# Mutating a nanobody against a four-helix bundle

A histidine, able both to pack with its ring and to form hydrogen bonds, stands out on the helical face of this target, a four-helix bundle protein from Flavobacteriales. Around it lie hydrophobic side chains and several charged ones.

Target sequence: MRFTSKSDLLLPLHHIQRAIHAFFAEVNEQALQLIMHHPECEAEAQRIVRKSNSLLRQHIGTFKSTLWQTNTDSAALKKLCNDAQTDSLKLLRRIQQAAANPEAFAAARPTNKKA

Starting nanobody: QVQLVESGGGSVQAGGSLRLSCAASGNILSFFEVGWFRQAPGKEREGVAALWVFLETPYYADSVKGRFTVSLDNAKNTVYLQMNSLKPEDTALYYCAASSEPRLLIRLEPGEYDYWGQGTQVTVSA

Here is the predicted structure of the unmutated complex.
């Protein structure tokens, strides 16, 4: 579906960018809560935050690249937002799994094979 | 300031249908979420259904899933709640509410909504 006015297009674009940032900000906040309640999960929480920040950069980059395409439409914008939501929900599930069984994730530190 | 106005409430016998409307005075795409809440006498206000406006992704309380449908007509700045297979337990004052803050999850919590309509009564008789 094509947008019919510039103000119609501008508002959804601004909202999509805010939403993508908010999705990964919530993941990072929940990772902080995981550390506060289960300090033994700090390594897993830090891995989740690094992945979250990497995915945020990826999704913002894809969003900006899509904006320069000649025929960006509503379906493309919905896909961008939905893909970011999907990735952030996967990370949220990882946080929930660690909170449910912290001992299993406390042992996820890299091993030193050269010792 | 954007105003929300509900309409479409009324009386119906069990098994019947009603469609509620929530009309916004401004651009409905200025919101991230629009939701429907209800409050029966003596009970707390509870979330019924919500729509992430841009994605048009619906969310439903378990008690109405399969019976109620939320949808958007952007051209009319209106969100609808189609209520089918109505039960006496659905009797309540129904409110439209909206949020301008993006969130990862819709939780149907009244405290997460900043804008509220005045409500429309739905009465379902046995």
């Amino acid at each position: 579906m094509r947008f019919t006015s510039k103000s119609d297009l501008l508002l959804p674009l601004h909202h999509i960018q805010r939403a993508i940032h908010a999705f990964f900000a919530e993941v990072n906040e929940q990772a902080l809560q995981l550390i506060m309640h289960h300090p033994e999960c700090e390594a897993e929480a830090q891995r989740i935050v690094r992945k979250s920040n990497s995915l945020l950069r990826q999704h913002i980059g894809t969003f900006k690249s899509t904006l320069w395409q000649t025929n960006t439409d509503s379906a493309a914008l919905k896909k961008l937002c939905n893909d970011a939501q999907t990735d952030s929900l996967k990370l949220l599930r990882r946080i929930q799994q660690a909170a449910a069984n912290p001992e299993a994730f406390a042992a996820a530190r890299p091993t030193n094979k050269k010792a | 300031q954007v105003q929300l106005v509900e309409s479409g409430g009324g009386s119906v016998q069990a098994g019947g249908s009603l469609r509620l409307s929530c009309a916004a005075s401004g651009n409905i795409l200025s919101f991230f979420e629009v939701g429907w809440f209800r409050q029966a006498p003596g009970k707390e206000r509870e979330g019924v259904a919500a729509l992430w406006v841009f994605l048009e992704t619906p969310y439903y309380a378990d008690s109405v899933k399969g019976r109620f449908t939320v949808s958007l007509d952007n051209a009319k700045n209106t969100v609808y709640l189609q209520m089918n297979s109505l039960k006496p337990e659905d009797t309540a004052l129904y409110y439209c509410a909206a949020s301008s803050e993006p969130r990862l999850l819709i939780r149907l919590e009244p405290g997460e909504y900043d804008y509220w309509g005045q409500g429309t009564q739905v009465t379902v008789s046995a």

All structures and outcomes here come from computation, not experiment. Numbering is sequential along each chain rather than by an antibody scheme, and residues are the nanobody's unless marked as the target's. Each round mutates the running best, and only improvements are carried forward.

## Round 1: tyrosine in place of Ser30, arginine in place of Leu55, glutamine in place of Glu56

Are these mutations bad news for predicted binding?

Result: Yes, it suffers badly, and no reliable pose emerges. Glutamine lacks the charge for Glu56's salt bridge to target Lys78, and arginine puts a positive charge where Leu55 packs against that lysine, so repulsion may contribute.

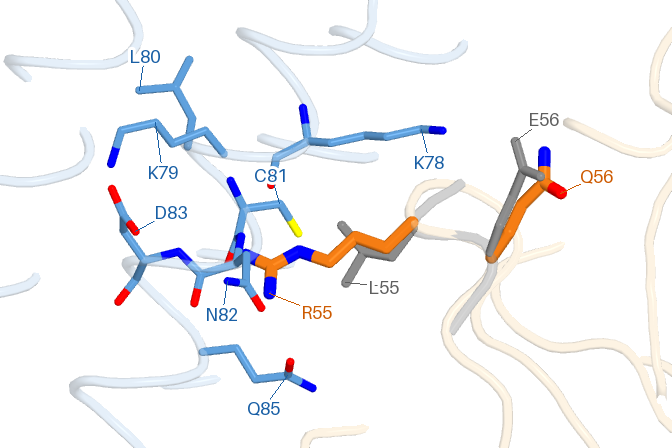
Mutations to Arg55 and Gln56, overlaid on the earlier pose near target Lys78 and Cys81, with old side chains gray, new ones orange and target residues blue. Throughout, dashed lines are the polar contacts of just the one model drawn; the description keeps to bonds found in a majority of the models.

## Round 2: methionine in place of Trp52, tyrosine in place of Ser100, arginine in place of Leu105

Is predicted binding worse or better?

Result: Better, and this becomes the running best. In CDR3, Tyr100 gains a backbone hydrogen bond to target Arg18, while the long Arg105 reaches target Leu92 as well as Leu89. These gains may outweigh a loss in CDR2, where Met52 gives up tryptophan's packing against target Ala19 and Phe23.

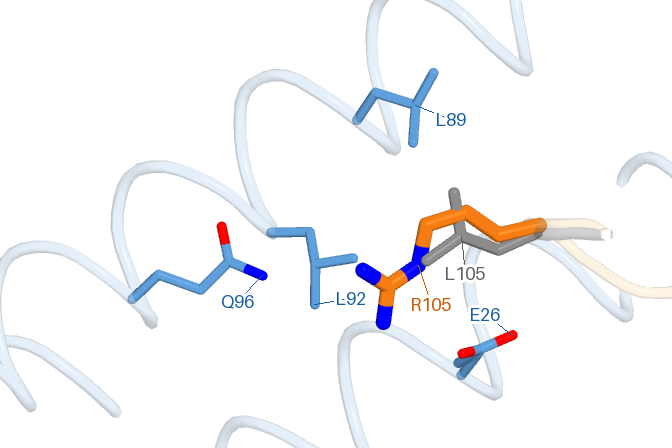
Arginine in place of Leu105, with target Glu26, Leu89 and Leu92.

## Round 3: leucine in place of both Phe32 and Phe54, tyrosine in place of Arg105

Should I prioritize this variant?

Result: No, predicted binding falls sharply, with no dependable pose. Phe32 in CDR1 lies against target His15 and Arg18, and Phe54 in CDR2 against target Pro12, Ile16, Leu77 and Lys78. Leucines may cover these surfaces less well than rings.

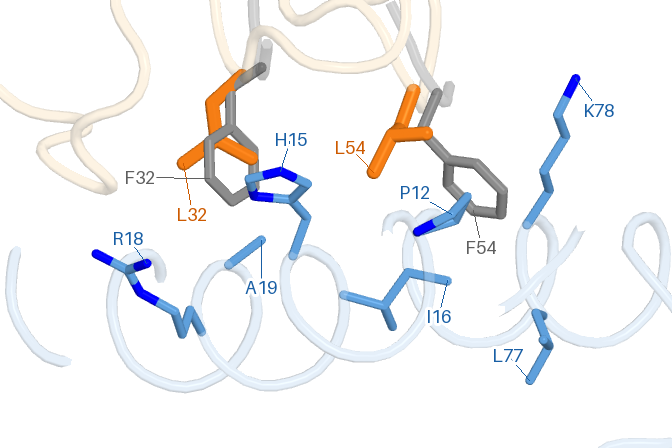
Mutations to Leu32 and Leu54, with target Pro12, His15 and Arg18.

## Round 4: tyrosine in place of Phe54, valine in place of Leu55, proline in place of Arg103

Do these mutations spell trouble for predicted binding?

Result: Yes, it drops steeply, and the pose is uncertain. Tyrosine brings a hydroxyl to Phe54's largely hydrophobic patch, valine shortens the side chain touching target Cys81, and proline may distort CDR3.

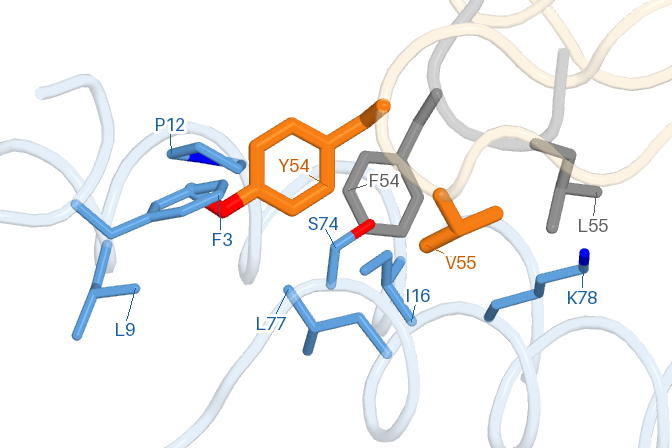
Mutations to Tyr54 and Val55, with target Pro12, Ile16 and Leu77.

## Round 5: aspartate in place of Tyr100, glutamine in place of Pro102, tryptophan in place of Arg105

Does modelled binding weaken or strengthen?

Result: It weakens greatly, leaving no trustworthy pose. Pro102 rests on target Arg18, Ala19 and Ala22, and its rigid ring may shape CDR3 in a way glutamine cannot, though the other mutations could matter too.

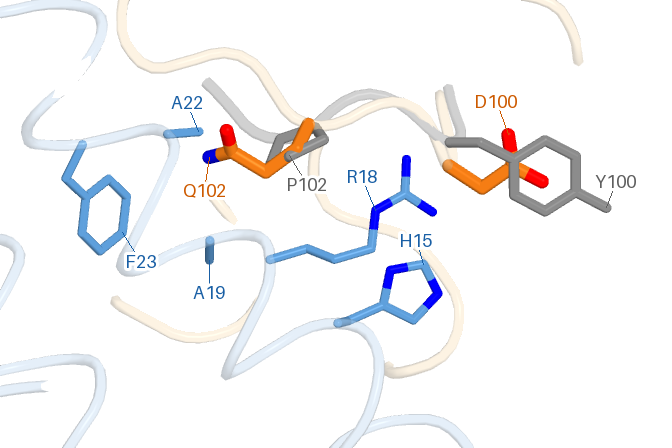
Mutations to Asp100 and Gln102, with target Arg18, Ala19 and Ala22.

## Round 6: leucine in place of Phe32, phenylalanine in place of Leu55, glutamine in place of Arg107

Is this variant worth prioritizing?

Result: No, expected binding is far worse, and the nanobody cannot be placed reliably. Arg107 only grazes target Glu26, so losing the Phe32 ring or crowding target Cys81 seems a likelier cause.

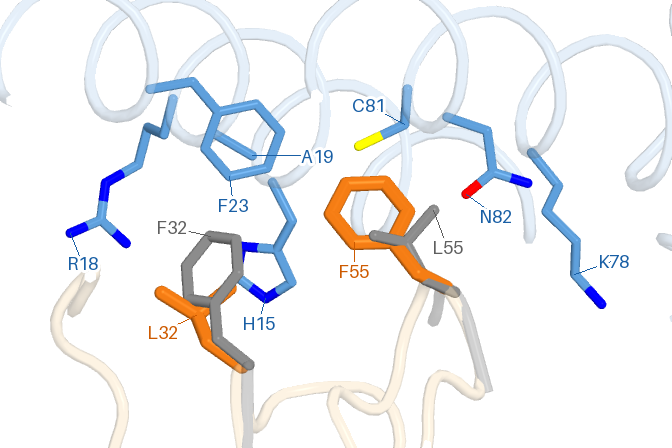
Mutations to Leu32 and Phe55, overlaid on the earlier pose near target His15 and Cys81.

## Round 7: leucine in place of Ser30, methionine in place of Thr57, tryptophan in place of Arg107

Is this set bad news for computed binding?

Result: Yes, it suffers heavily, without a clear pose. Ser30 has a backbone hydrogen bond to target His15, while Thr57 and Arg107 touch the target little if at all. The contacts do not explain so large a loss.

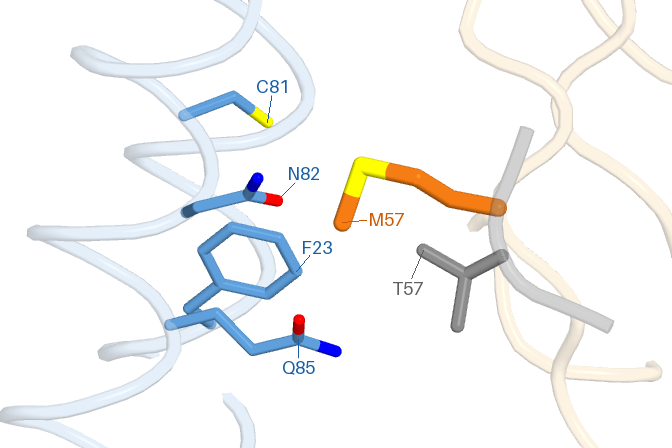
Methionine in place of Thr57, with target Cys81, Asn82 and Gln85.

## Round 8: glycine in place of Asn27, aspartate in place of Ser30, arginine in place of Leu55

Is predicted binding worse or better here?

Result: Far worse. The pose shifts, and Arg55 trades packing against target Cys81 for hydrogen bonds to target Gln85 and Thr86. Arg105 gains a salt bridge to target Glu26 but leaves target Leu89, and positions 29 and 30 lose their backbone bonds to target His15. The new contacts apparently fail to repay those lost.

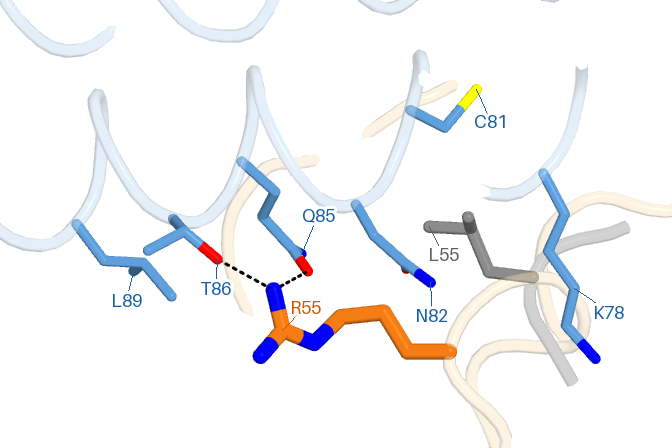
Arginine in place of Leu55, with target Asn82, Gln85 and Thr86.

## Round 9: valine in place of Phe32, glutamate in place of Arg103, isoleucine in place of Arg105

Should these mutations get priority?

Result: No, predicted binding plunges, and the pose is unresolved. Valine probably cannot span target His15 and Arg18 as Phe32 does, and Glu103 may repel the nearby target Glu26.

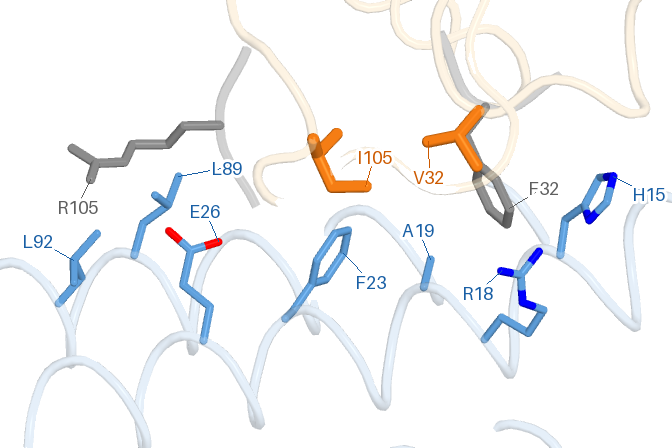
Mutations to Val32 and Ile105, overlaid on the earlier pose near target His15 and Leu89.

## Round 10: tyrosine in place of Leu29, asparagine in place of Phe32, methionine in place of Arg103

Does this combination hurt modelled binding?

Result: Yes, severely, and no convincing pose remains. Leu29 and Phe32 both engage target His15, so enlarging one while making the other small and polar may unseat CDR1.

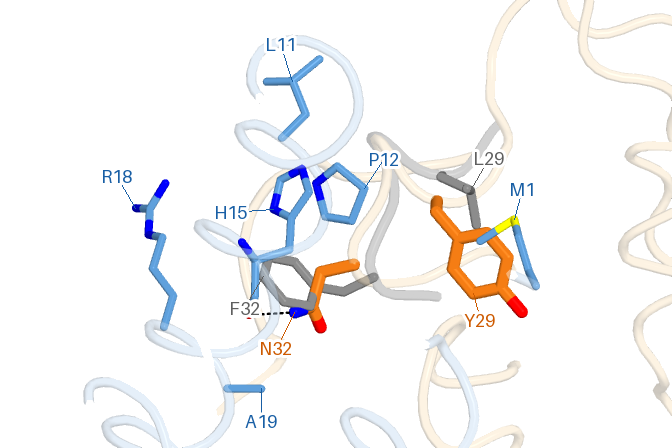
Mutations to Tyr29 and Asn32, with target Met1, His15 and Arg18.

## Round 11: threonine in place of Ser30, glycine in place of Glu101, arginine in place of Pro102

Does expected binding fall or rise?

Result: It falls a long way, with no settled pose. Glycine removes Glu101's salt bridge to target Arg18, and Arg102 adds a positive charge beside it, plausibly turning attraction into repulsion.

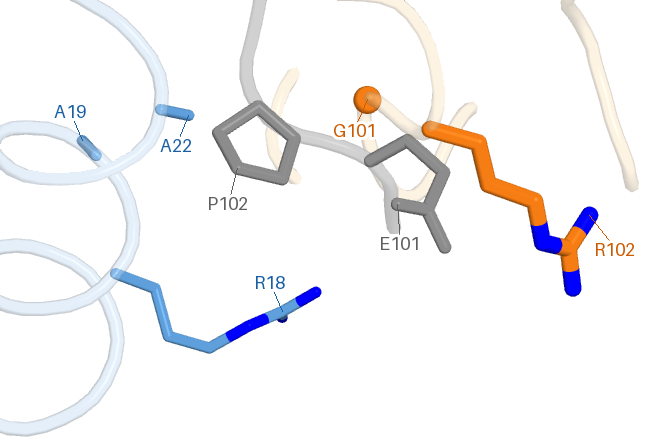
Mutations to Gly101 and Arg102, overlaid on the earlier pose near target Arg18 and Ala22.

## Round 12: alanine in place of Phe32, aspartate in place of Glu101, valine in place of Leu104

Should I favor this variant when choosing what to make?

Result: No, predicted binding is much poorer, and the pose is doubtful. Alanine removes the ring, and the shorter aspartate may struggle to reach target Arg18. Valine could disturb Leu104's backbone hydrogen bonds to target Glu26 and Gln85.

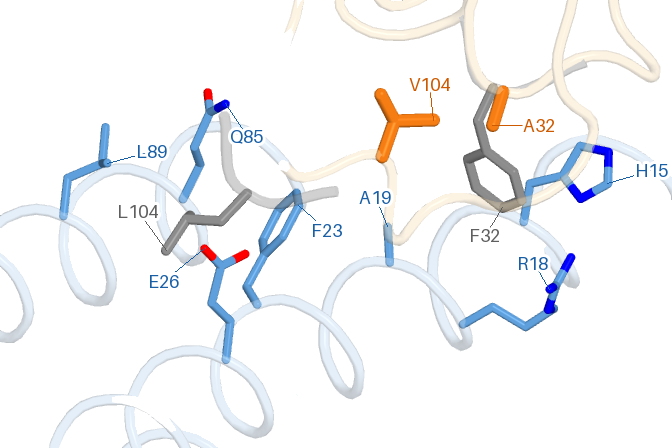
Mutations to Ala32 and Val104, overlaid on the earlier pose near target His15 and Phe23.

## Round 13: glutamine in place of Met52, alanine in place of Leu104, tyrosine in place of Arg105

Are these mutations bad news for predicted binding?

Result: No, good news: it rises, making this the running best. Met52 only brushes target Gln85, whereas Gln52 hydrogen-bonds to it, as Tyr59 now does. Ala104 keeps the backbone bonds and still packs against target Phe23 and Leu89. Tyr105 leaves target Leu92 but adds a backbone bond to target Glu26. Together these bonds may outweigh the losses, which include Ser30's bond to target His15.

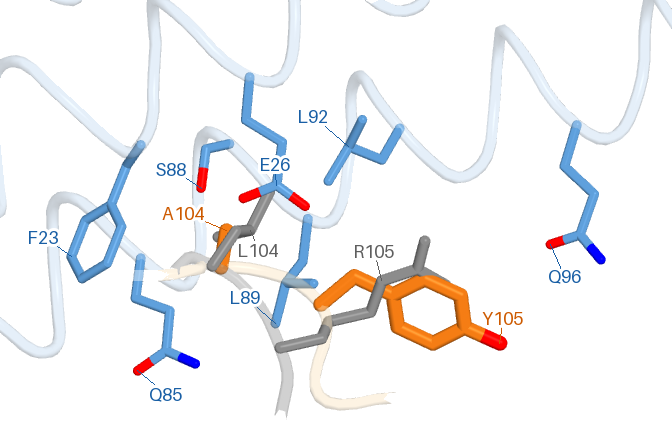
Mutations to Ala104 and Tyr105, with target Phe23, Glu26, Gln85 and Leu89.

## Round 14: histidine in place of Leu29, phenylalanine in place of both Leu55 and Thr57

Is computed binding worse or better?

Result: Much worse, with no credible pose. Leu55 fits against target Lys78 and Cys81, and Thr57 skims target Asn82, so two added rings may crowd that helix.

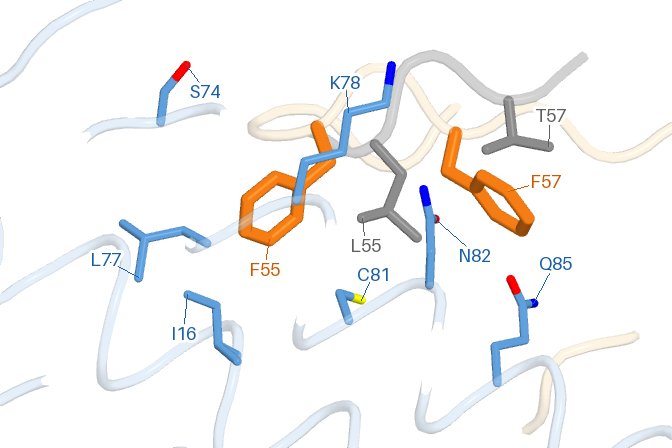
Mutations to Phe55 and Phe57, with target Lys78, Cys81 and Asn82.

## Round 15: methionine in place of Ser30, histidine in place of Leu55, isoleucine in place of Ala104

Does this variant deserve priority?

Result: No, predicted binding drops sharply, and placement is uncertain. Leucine fits at 104 in earlier designs, so isoleucine's branching near the backbone is more suspect than its size. The polar His55 may also pack poorly against target Cys81.

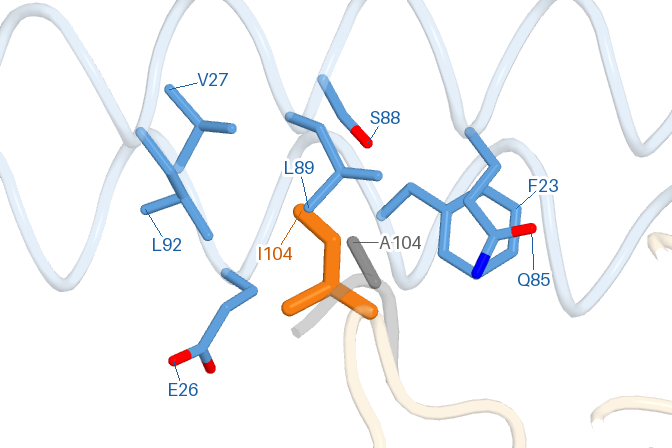
Isoleucine in place of Ala104, with target Phe23, Glu26 and Leu89.

## Round 16: serine in place of Phe32, glutamine in place of Phe54, histidine in place of Ala104

Is this set harmful to modelled binding?

Result: Yes, very, and no firm pose emerges. All three positions exchange nonpolar side chains for polar ones, probably weakening packing in every CDR at once.

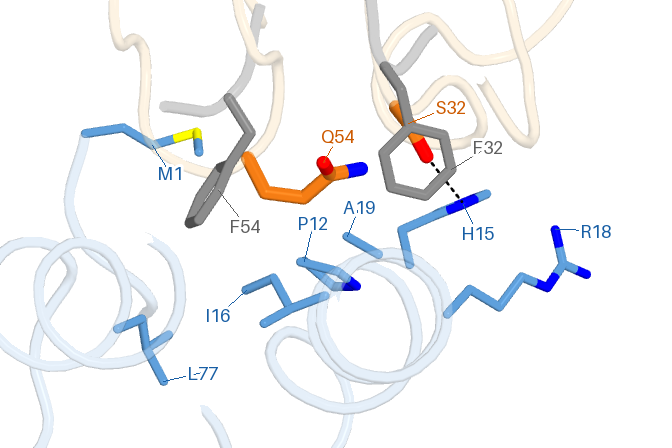
Mutations to Ser32 and Gln54, with target Pro12, His15 and Ile16.

## Round 17: tyrosine in place of Phe54, histidine in place of Tyr59, threonine in place of Tyr100

Does predicted binding worsen or improve?

Result: It worsens greatly. Tyr54 hydrogen-bonds to target His15 but loses phenylalanine's packing against target Ile16, Leu77 and Lys78, suggesting that the hydroxyl suits that patch poorly. His59 also loses the bond to target Gln85, while Thr100 keeps the backbone bond to target Arg18.

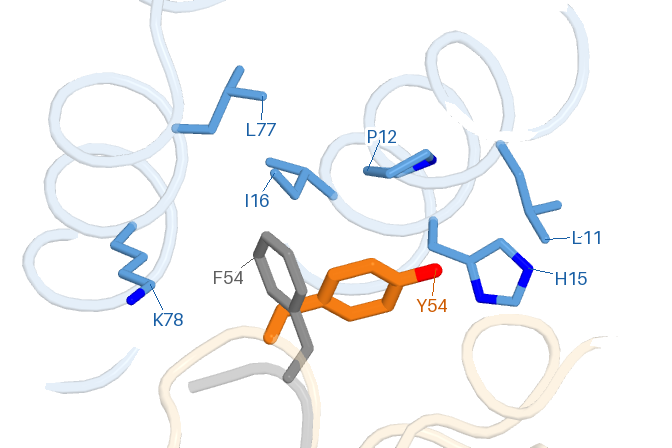
Tyrosine in place of Phe54, with target Pro12, His15 and Ile16.

## Round 18: tyrosine in place of Phe54, glutamine in place of Tyr59, leucine in place of Arg103

Should I prioritize this combination?

Result: No, expected binding is far lower, with no reliable pose to inspect. As in round 17, disturbing Phe54's packing and Tyr59's bond to target Gln85 may be responsible.

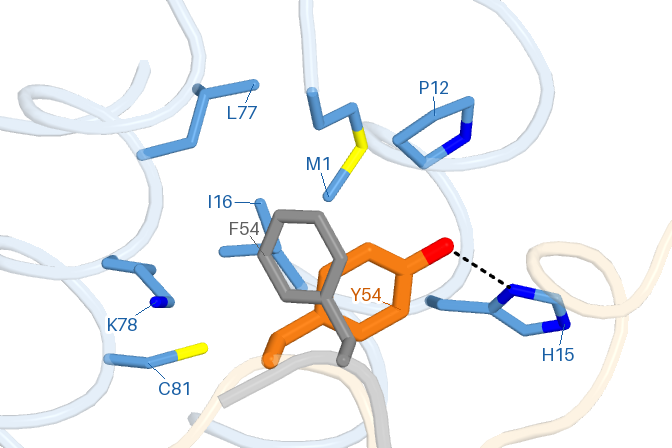
Tyrosine in place of Phe54, with target Ile16, Leu77 and Lys78.

## The overall best and what the target wants

The round 13 design is best, carrying Tyr100 from round 2 along with Gln52, Ala104 and Tyr105. Its predicted binding is far better than the start's, and its interface is modelled with moderate confidence.

Final sequence: QVQLVESGGGSVQAGGSLRLSCAASGNILSFFEVGWFRQAPGKEREGVAALQVFLETPYYADSVKGRFTVSLDNAKNTVYLQMNSLKPEDTALYYCAASYEPRAYIRLEPGEYDYWGQGTQVTVSA

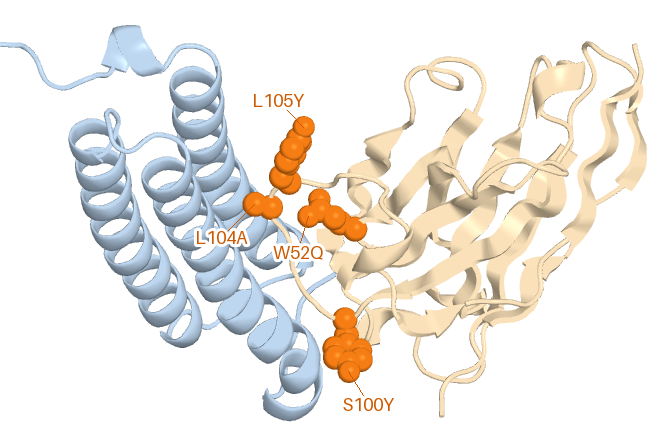
The final complex, target pale blue and nanobody pale orange, with side chains that differ from the start as orange spheres.

Because mutations always come in threes, preferences at single positions are inferences. The predictions favor phenylalanine at 32 against target His15 and Arg18, phenylalanine at 54 on the patch around target Ile16 and Leu77, and leucine at 55 beside target Cys81. Glutamates at 56 and 101 pair with target Lys78 and Arg18, while Gln52 and Tyr59 offer hydrogen bonds to target Gln85.

In CDR3, they favor compact Pro102 and Ala104 close against the helices, with tyrosines at 100 and 105 and backbone bonds to target Arg18, Glu26 and Gln85. They argue against replacing either phenylalanine, removing the acidic partners, crowding position 55, or branching next to the backbone at 104.